# Reading the interface of a minibinder for SirB1

The starting design was a 63-residue minibinder directed against protein SirB1 from Pseudomonas.

Target sequence: MIRQFGPTMQLRAEHMTRATPTSMLQRLSRNLRHLHQINDDFLAALKDADRIVELGQATSGDHLARASLYQLLECPQAERFDLERALLLSEDPLQRIELAERLSRLPANHSVH

Starting binder sequence: MKKKKKAKKALKSYLAKREIIEEYMAIAEEDGDEEVYEILYELLKETAGTIESLIKEIKKLSK

Backbone model:
């Protein structure tokens, strides 16, 4: 009679666990980004993606999500920046190969200087 | 017709956004996280303004 304490109990405990202020705001912002993406409001989704990065603990996945928004918005220089950040933060060898491939398909980065 | 349907879909989405923000505000208030609460309050104000604009748009399209 041990299945009563399983994943269901643990999931409820995690719901009640206090998050750090940054992690709470990032979780909210990820939810809101997703909400706006499914409604095709990519500019609103970008605002939430920006907040996630501004909070200072963005993951590789957070940068990848913002890069995908910039791709949809046809902003390849901003997309490249986020893909480079995502690659820097990635610890998954397969993901790193995929990110490098995606970067190679973007236009060259031409600065005025 | 199409504009009204699109506006109603957006309104439903922003009402859900407001509920999510309010849930996080309650957590921040309980925890005493004033800085987090202020950030959420500003986001709530922006969301409320968008909801009001959508309601006006839907009423205008219903005339």
């Amino acid at each position: 009679m041990i299945r009563q304490f399983g994943p269901t109990m643990q999931l409820r405990a995690e719901h009640m666990t206090r998050a750090t202020p940054t992690s709470m705001l990032q979780r909210l912002s990820r939810n809101l980004r997703h909400l706006h993406q499914i409604n095709d409001d990519f500019l609103a989704a970008l605002k939430d993606a920006d907040r996630i990065v501004e909070l200072g603990q963005a993951t590789s996945g957070d940068h990848l999500a913002r890069a995908s928004l910039y791709q949809l918005l046809e902003c390849p220089q901003a997309e490249r920046f986020d893909l480079e950040r995502a690659l820097l933060l990635s610890e998954d060898p397969l993901q790193r190969i995929e990110l490098a491939e995606r970067l190679s398909r973007l236009p060259a980065n031409h600065s005025v200087h | 017709m199409k504009k009204k349907k699109k506006a109603k879909k957006a309104l439903k989405s922003y009402l859900a956004k407001r509920e999510i923000i309010e849930e996080y505000m309650a957590i921040a208030e309980e925890d005493g996280d004033e800085e987090v609460y202020e950030i959420l309050y500003e986001l709530l104000k922006e969301t409320a303004g968008t909801i009001e604009s959508l309601i006006k748009e839907i009423k205008k399209l219903s005339k």

The binder laid two helices against a largely helical face of the target. On its first helix, Ser13 and Lys17 hydrogen-bonded to target Asn39 and His36, respectively, and Tyr14 rested against His36. Binder Lys17 and Ile20 met target Leu32, Tyr24 covered Met24 and Leu28, Ile27 touched Met24, and Asp31 formed a salt bridge with Arg18. From the second helix, Val36, Ile39 and Leu40 gathered around target Leu25, with Val36 also reaching Pro21.

All structures and binding effects described here came from computation, not experiment. Each variant was compared with the parent sequence, meaning the best design up to that point.

## A16I

One would expect the A16I variant to bind more tightly than the parent sequence. Ala16, on the binder's first helix, had made no steady contact with the target, whereas isoleucine reached target Leu35. The larger side chain probably helped by covering hydrophobic surface beyond the reach of a methyl group. Ile16 was carried forward.

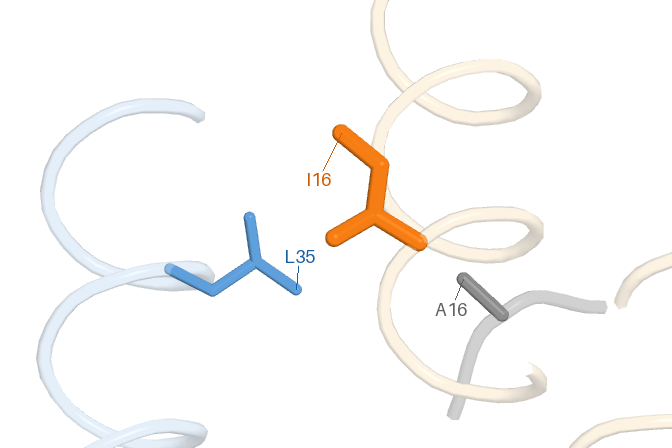
A16I beside target Leu35, with the old side chain in gray, the new one in orange and the target's residues in blue. Here and below, any dashes link polar atoms that lie close in one sampled model; the text follows the consensus of the predictions, so the two can differ.

## V36A

V36A gave a worse predicted binder. Val36, on the second helix, had nestled against target Pro21 and Leu25, and with alanine there the binder could not be placed reliably. Valine's two methyl branches presumably supplied packing that this end of the interface needed. Val36 stayed.

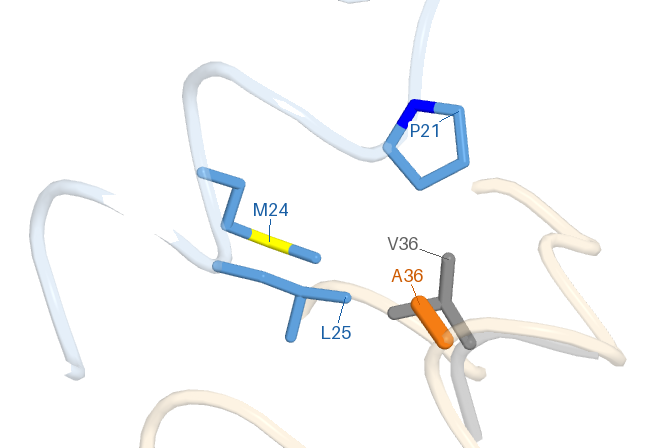
V36A with target Pro21, Met24 and Leu25.

## L43F

The predicted affinity of the L43F variant came out about even with that of the parent sequence. Leu43, on the second helix, had lain against target Arg51. Phenylalanine kept that contact and added target Leu28, so an extra contact did not guarantee a gain. The substitution was not kept.

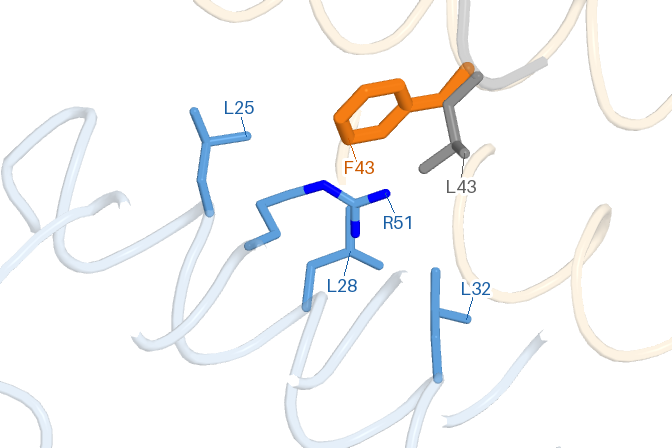
L43F with target Leu25, Leu28, Leu32 and Arg51.

## I20W and L43A

With I20W and L43A together, one would expect much weaker binding than from the parent sequence. Binder Ile20 had touched target Leu32, and Leu43 had touched Arg51, but the variant had no dependable placement. Tryptophan may have crowded the interface, alanine may have left a gap, or both. Neither was kept.

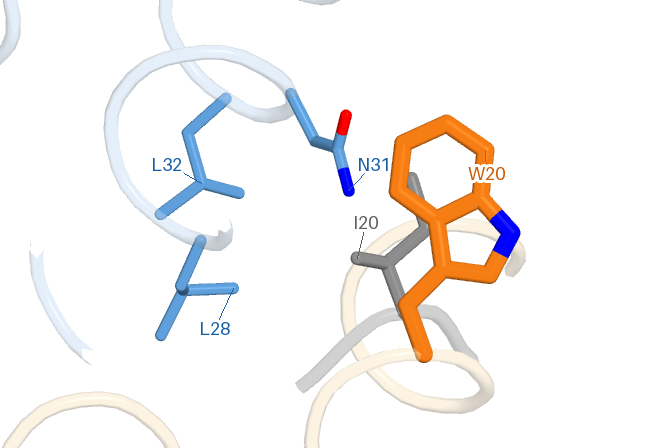
I20W with target Leu28, Asn31 and Leu32.

## Y24H

Y24H made for a poorer binder in the prediction. Tyr24, on the first helix, had spread its ring over target Met24 and Leu28, and the histidine variant's position on the target was uncertain. A smaller, more polar ring was probably a poor cover for these greasy side chains. Tyrosine remained.

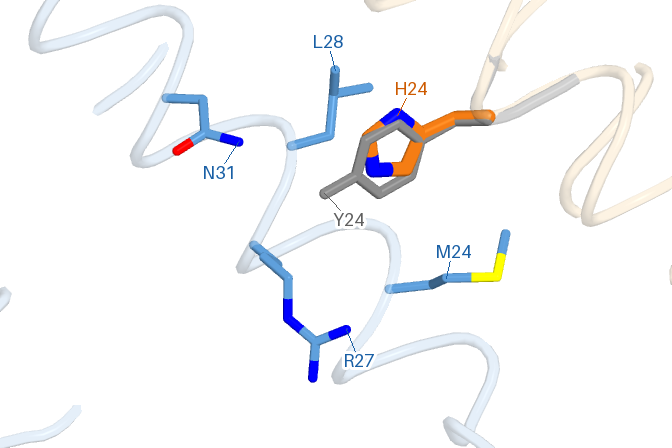
Y24H, laid onto the earlier design's pose, with target Met24, Arg27, Leu28 and Asn31.

## S13T and L43M

With S13T and L43M, the computed affinity came out ahead of the parent sequence. In that parent, binder Ser13 touched only target Leu35; threonine contacted both Leu35 and Asn39 and hydrogen-bonded to the latter. Binder Met43 retained leucine's contact with target Arg51 and extended to Leu28.

Threonine's extra methyl and methionine's flexibility could each have improved the fit, but their contributions could not be separated. Phenylalanine at 43 had reached the same partners without benefit. Both substitutions were carried forward.

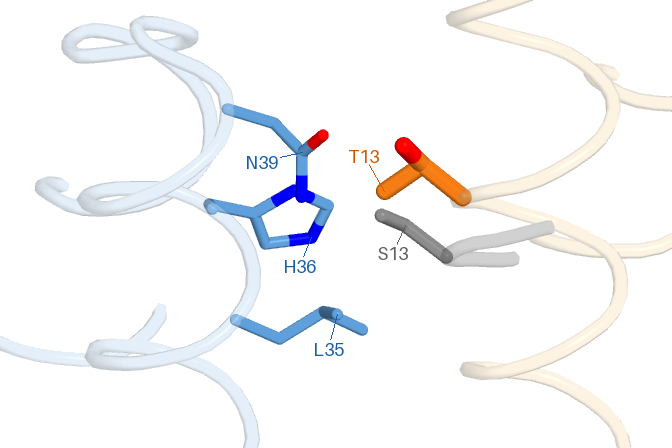
S13T with target Leu35, His36 and Asn39.

## A48L

One would expect the A48L variant to bind about as tightly as the parent sequence. Neither alanine nor leucine at this second-helix position made steady contact with the target, so the added hydrophobic bulk apparently had nothing there to cover. Ala48 stayed.

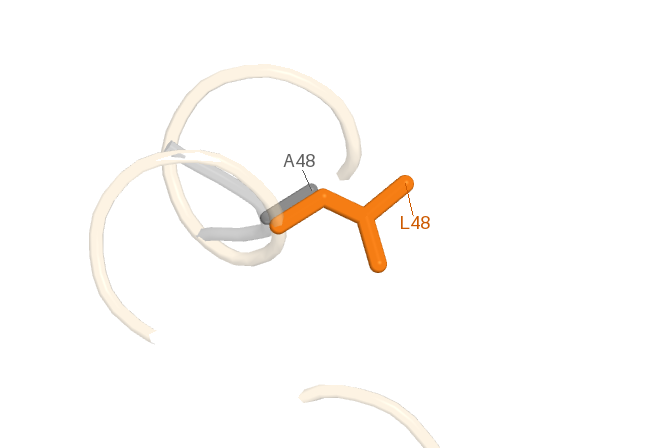
A48L, with no target residue close enough to be drawn.

## K9P and L40I

K9P with L40I gave a far worse predicted binder. Binder Lys9 had leaned against target Asn39, while Leu40 only grazed Leu25 and Leu28. No trustworthy arrangement emerged for the variant. Proline was the likelier culprit, since it lacks the backbone NH that a helix uses for hydrogen bonding, but it was not tested alone. The pair was dropped.

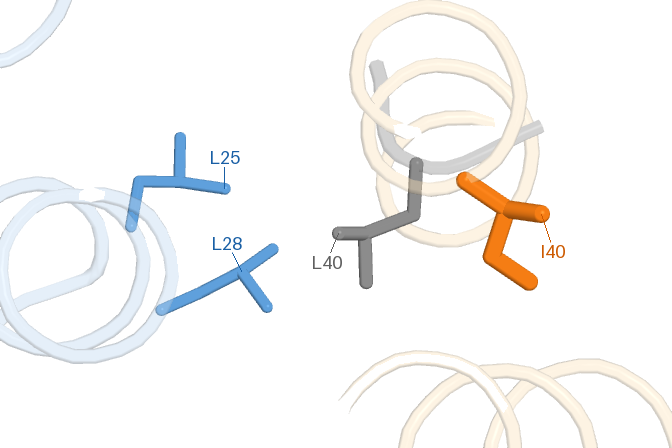
L40I, laid onto the earlier design's pose, with target Leu25 and Leu28.

## Y24F

The modelled affinity of the Y24F variant fell behind that of the parent sequence. Phenylalanine still covered target Met24 and Leu28, but it lacked the hydrogen bond that binder Tyr24 made to Asn31 in this parent. Binder Lys9 also lost contact with target Asn39. Together with the histidine result, this suggested that the site favored both a broad hydrophobic ring and tyrosine's hydroxyl. Tyr24 was retained.

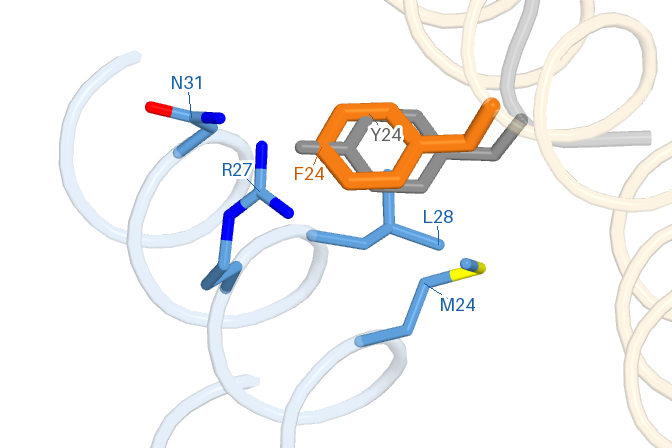
Y24F with target Met24, Arg27, Leu28 and Asn31.

## T13V

The T13V variant would be expected to hold the target about as well as the parent sequence. Valine, nearly identical to threonine in shape, preserved the contacts with target Leu35 and Asn39 but gave up the hydrogen bond to Asn39. Shape therefore seemed to matter more here than the hydroxyl. Thr13 stayed.

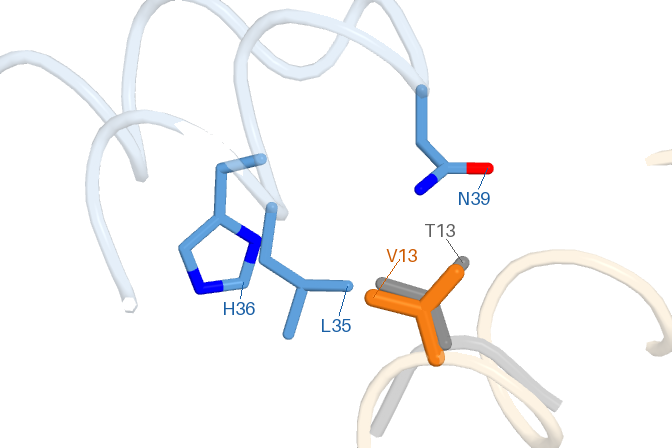
T13V with target Leu35, His36 and Asn39.

## K17R

K17R produced a better predicted binder. Lys17, on the first helix, had lain against target Leu32 and His36 and hydrogen-bonded to His36. Arginine kept the Leu32 contact and the hydrogen bond, lost the packing against His36, and formed a salt bridge with target Asp48. Its long reach and broad guanidinium group plausibly made that pairing worth the approach to positively charged target Arg51.

Elsewhere, binder Lys9 gained a salt bridge with target Asp40, and Thr13 lost its hydrogen bond to Asn39, so the gain need not have been entirely local. Arg17 was carried forward.

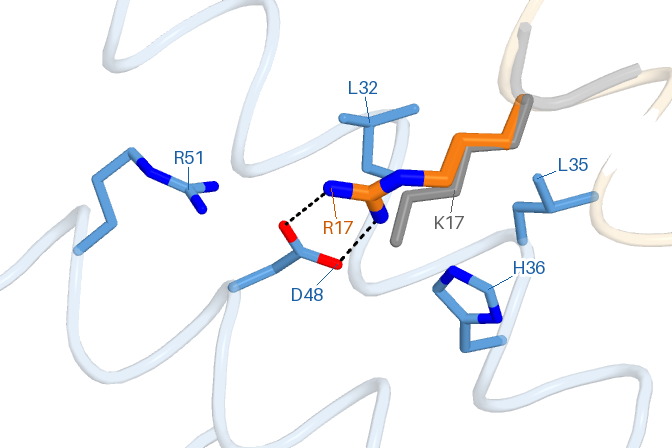
K17R with target Leu32, Leu35, His36, Asp48 and Arg51.

## K9R

The computed affinity of the K9R variant was roughly level with that of the parent sequence. Lys9, early in the first helix, had rested against target Asn39, hydrogen-bonded to its backbone and paired with Asp40. Arginine merely brushed Asn39. The contacts did not explain why this cost so little, although exposed polar interactions often contribute modestly because water competes for them. Lys9 stayed.

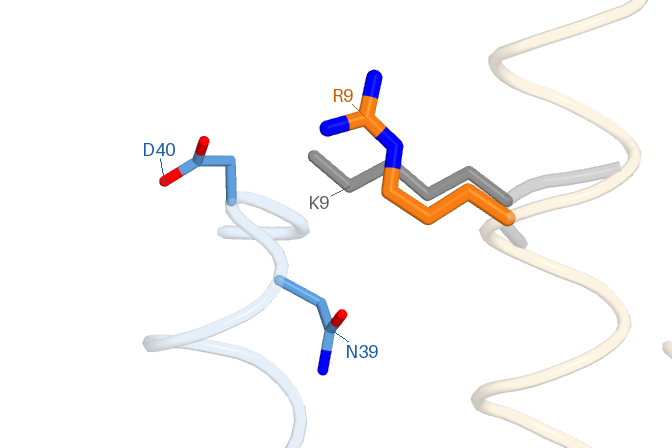
K9R with target Asn39 and Asp40.

## R17D and L40D

One would expect the variant carrying R17D and L40D to bind far more weakly than the parent sequence. Binder Arg17 had engaged target Leu32, His36 and Asp48, and Leu40 had touched Leu25. The variant could not be positioned with confidence. In the parent's arrangement, one new carboxylate would have sat near negatively charged Asp48 and the other against hydrophobic surface. Either could have been costly, and both were discarded.

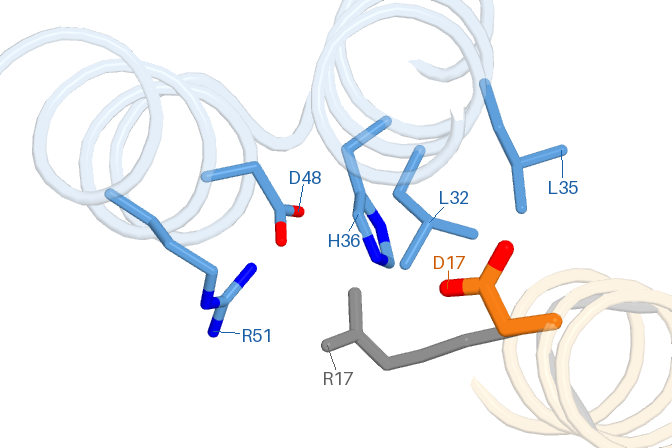
R17D, laid onto the earlier design's pose, with target Leu32, Leu35, His36, Asp48 and Arg51.

## I20Y and L40F

I20Y with L40F yielded a worse binder in the model. Binder Tyr20 added target Asn31 to isoleucine's contact with Leu32, and Phe40 added Met24 and Leu28 to leucine's contact with Leu25. The wider contacts did not account for the decline; perhaps one or both rings fitted awkwardly between the helices. Neither was kept.

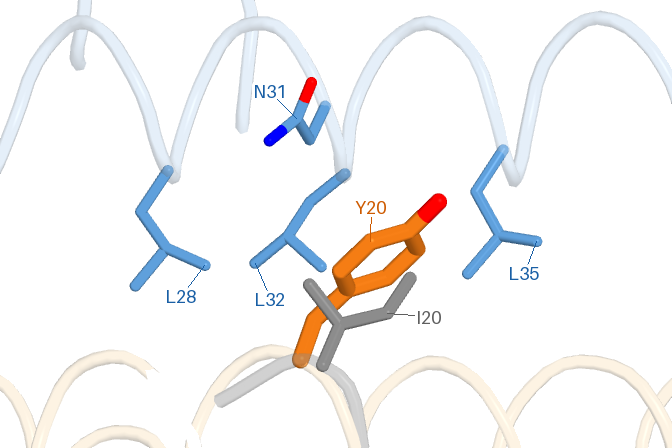
I20Y with target Leu28, Asn31, Leu32 and Leu35.

## T13M

The predicted affinity of the T13M variant trailed that of the parent sequence. Binder Thr13 had touched both target Leu35 and Asn39, but methionine met only Asn39, and the salt bridge from binder Lys9 to target Asp40 disappeared. Given that valine had been tolerated, a compact, branched side chain seemed to suit this spot better than a long one. Thr13 remained.

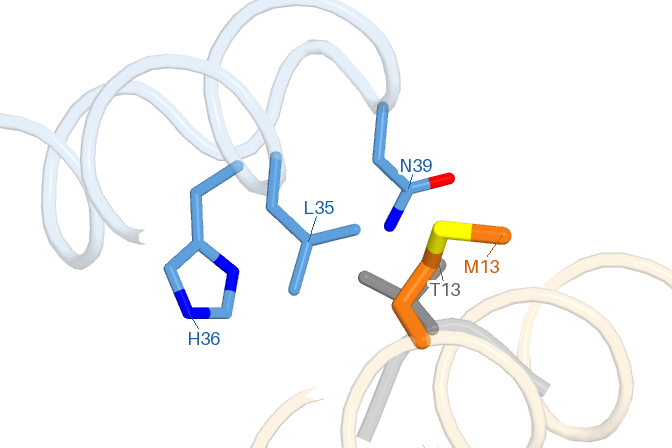
T13M with target Leu35, His36 and Asn39.

## D33L and L40I

With D33L and L40I, one would expect tighter binding than from the parent sequence. Asp33, in the binder's loop between the helices, had only skimmed target Arg18 and Ala19, whereas leucine settled against Met24. Binder Ile40 kept the contact with target Leu25 and added Leu28.

Both changes extended nonpolar contact, a plausible source of the gain, though neither was isolated. The result also strengthened the suspicion that proline had spoiled the earlier K9P and L40I pair. Both substitutions were carried forward.

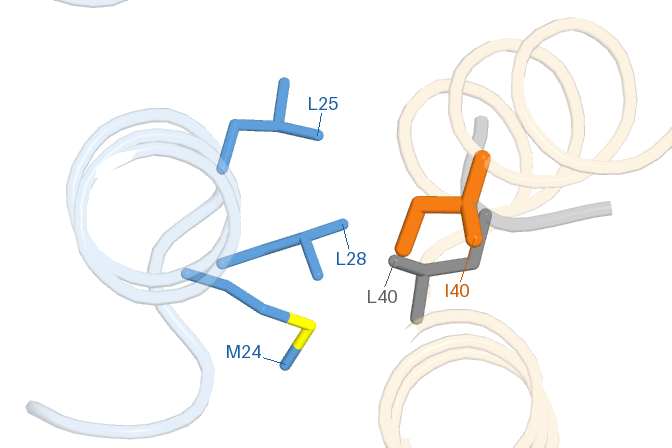
L40I with target Met24, Leu25 and Leu28.

## L33E and I39L

L33E with I39L brought no appreciable change in predicted binding. Glutamate in the binder's loop gave up leucine's contact with target Met24 and only just reached Pro21, while binder Leu39 met target Leu25 as isoleucine had. Unless the two effects offset each other, a hydrophobic residue at 33 was dispensable, hinting that Ile40 had mattered more in the previous variant. The parent sequence was retained.

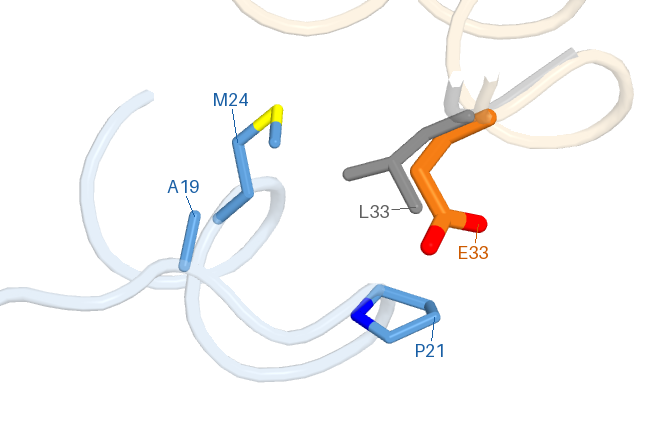
L33E with target Ala19, Pro21 and Met24.

## R17K and I20W

With R17K and I20W, the modelled affinity came out far behind the parent sequence. Binder Arg17 and Ile20 had both contacted target Leu32, with arginine also bonding to His36 and Asp48, and the variant found no convincing placement. Reverting to lysine probably surrendered the earlier gain, but designs with Lys17 had sat well on the target. Tryptophan, present in both variants that carried this kind of loss at position 20, was the stronger suspect, though never tested alone. Neither substitution was kept.

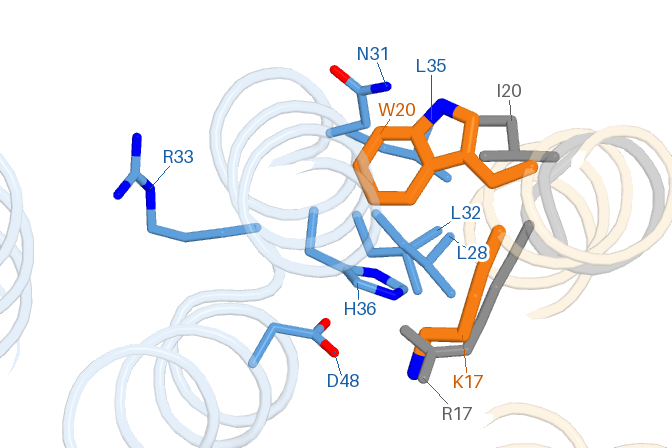
R17K and I20W, laid onto the earlier design's pose, with target Leu28, Asn31, Leu32, Arg33, Leu35, His36 and Asp48.

## The final design

The best design overall was the one produced by D33L and L40I, which also carried S13T, A16I, K17R and L43M. It was predicted to bind far better than the starting design, and its interface was modelled with confidence.

Final binder sequence: MKKKKKAKKALKTYLIRREIIEEYMAIAEEDGLEEVYEIIYEMLKETAGTIESLIKEIKKLSK

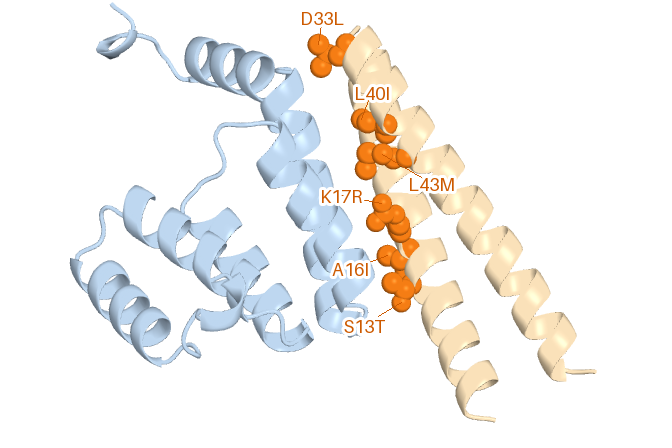
The whole final complex, with the target in pale blue, the binder in pale orange and the side chains that differ from the start as orange spheres.

## What this target wants from a binder

The predictions favored close-fitting hydrophobic cover over target Pro21, Met24, Leu25, Leu28, Leu32 and Leu35. On the binder's first helix, that meant isoleucine at 16 and 20, tyrosine at 24 with its hydroxyl directed at target Asn31, and compact threonine or valine at 13. Binder Tyr14, Ile21 and Ile27 also lined the interface but were never varied. On the second helix, the favored set was valine at 36, isoleucine or leucine at 39, isoleucine at 40 and methionine at 43, the last two supported only by paired substitutions.

At the polar end, the predictions favored arginine at binder position 17, within reach of target His36 and Asp48. Position 9 accepted lysine or arginine, loop position 33 appeared permissive, and extra bulk at 48 offered nothing.

They disfavored shrinking Val36, replacing Tyr24 with histidine or phenylalanine, and lengthening position 13 to methionine. With less certainty, because the substitutions came in pairs, they also argued against large aromatics at 20 or 40, aspartate at 17 or 40, alanine at 43 and proline within the first helix.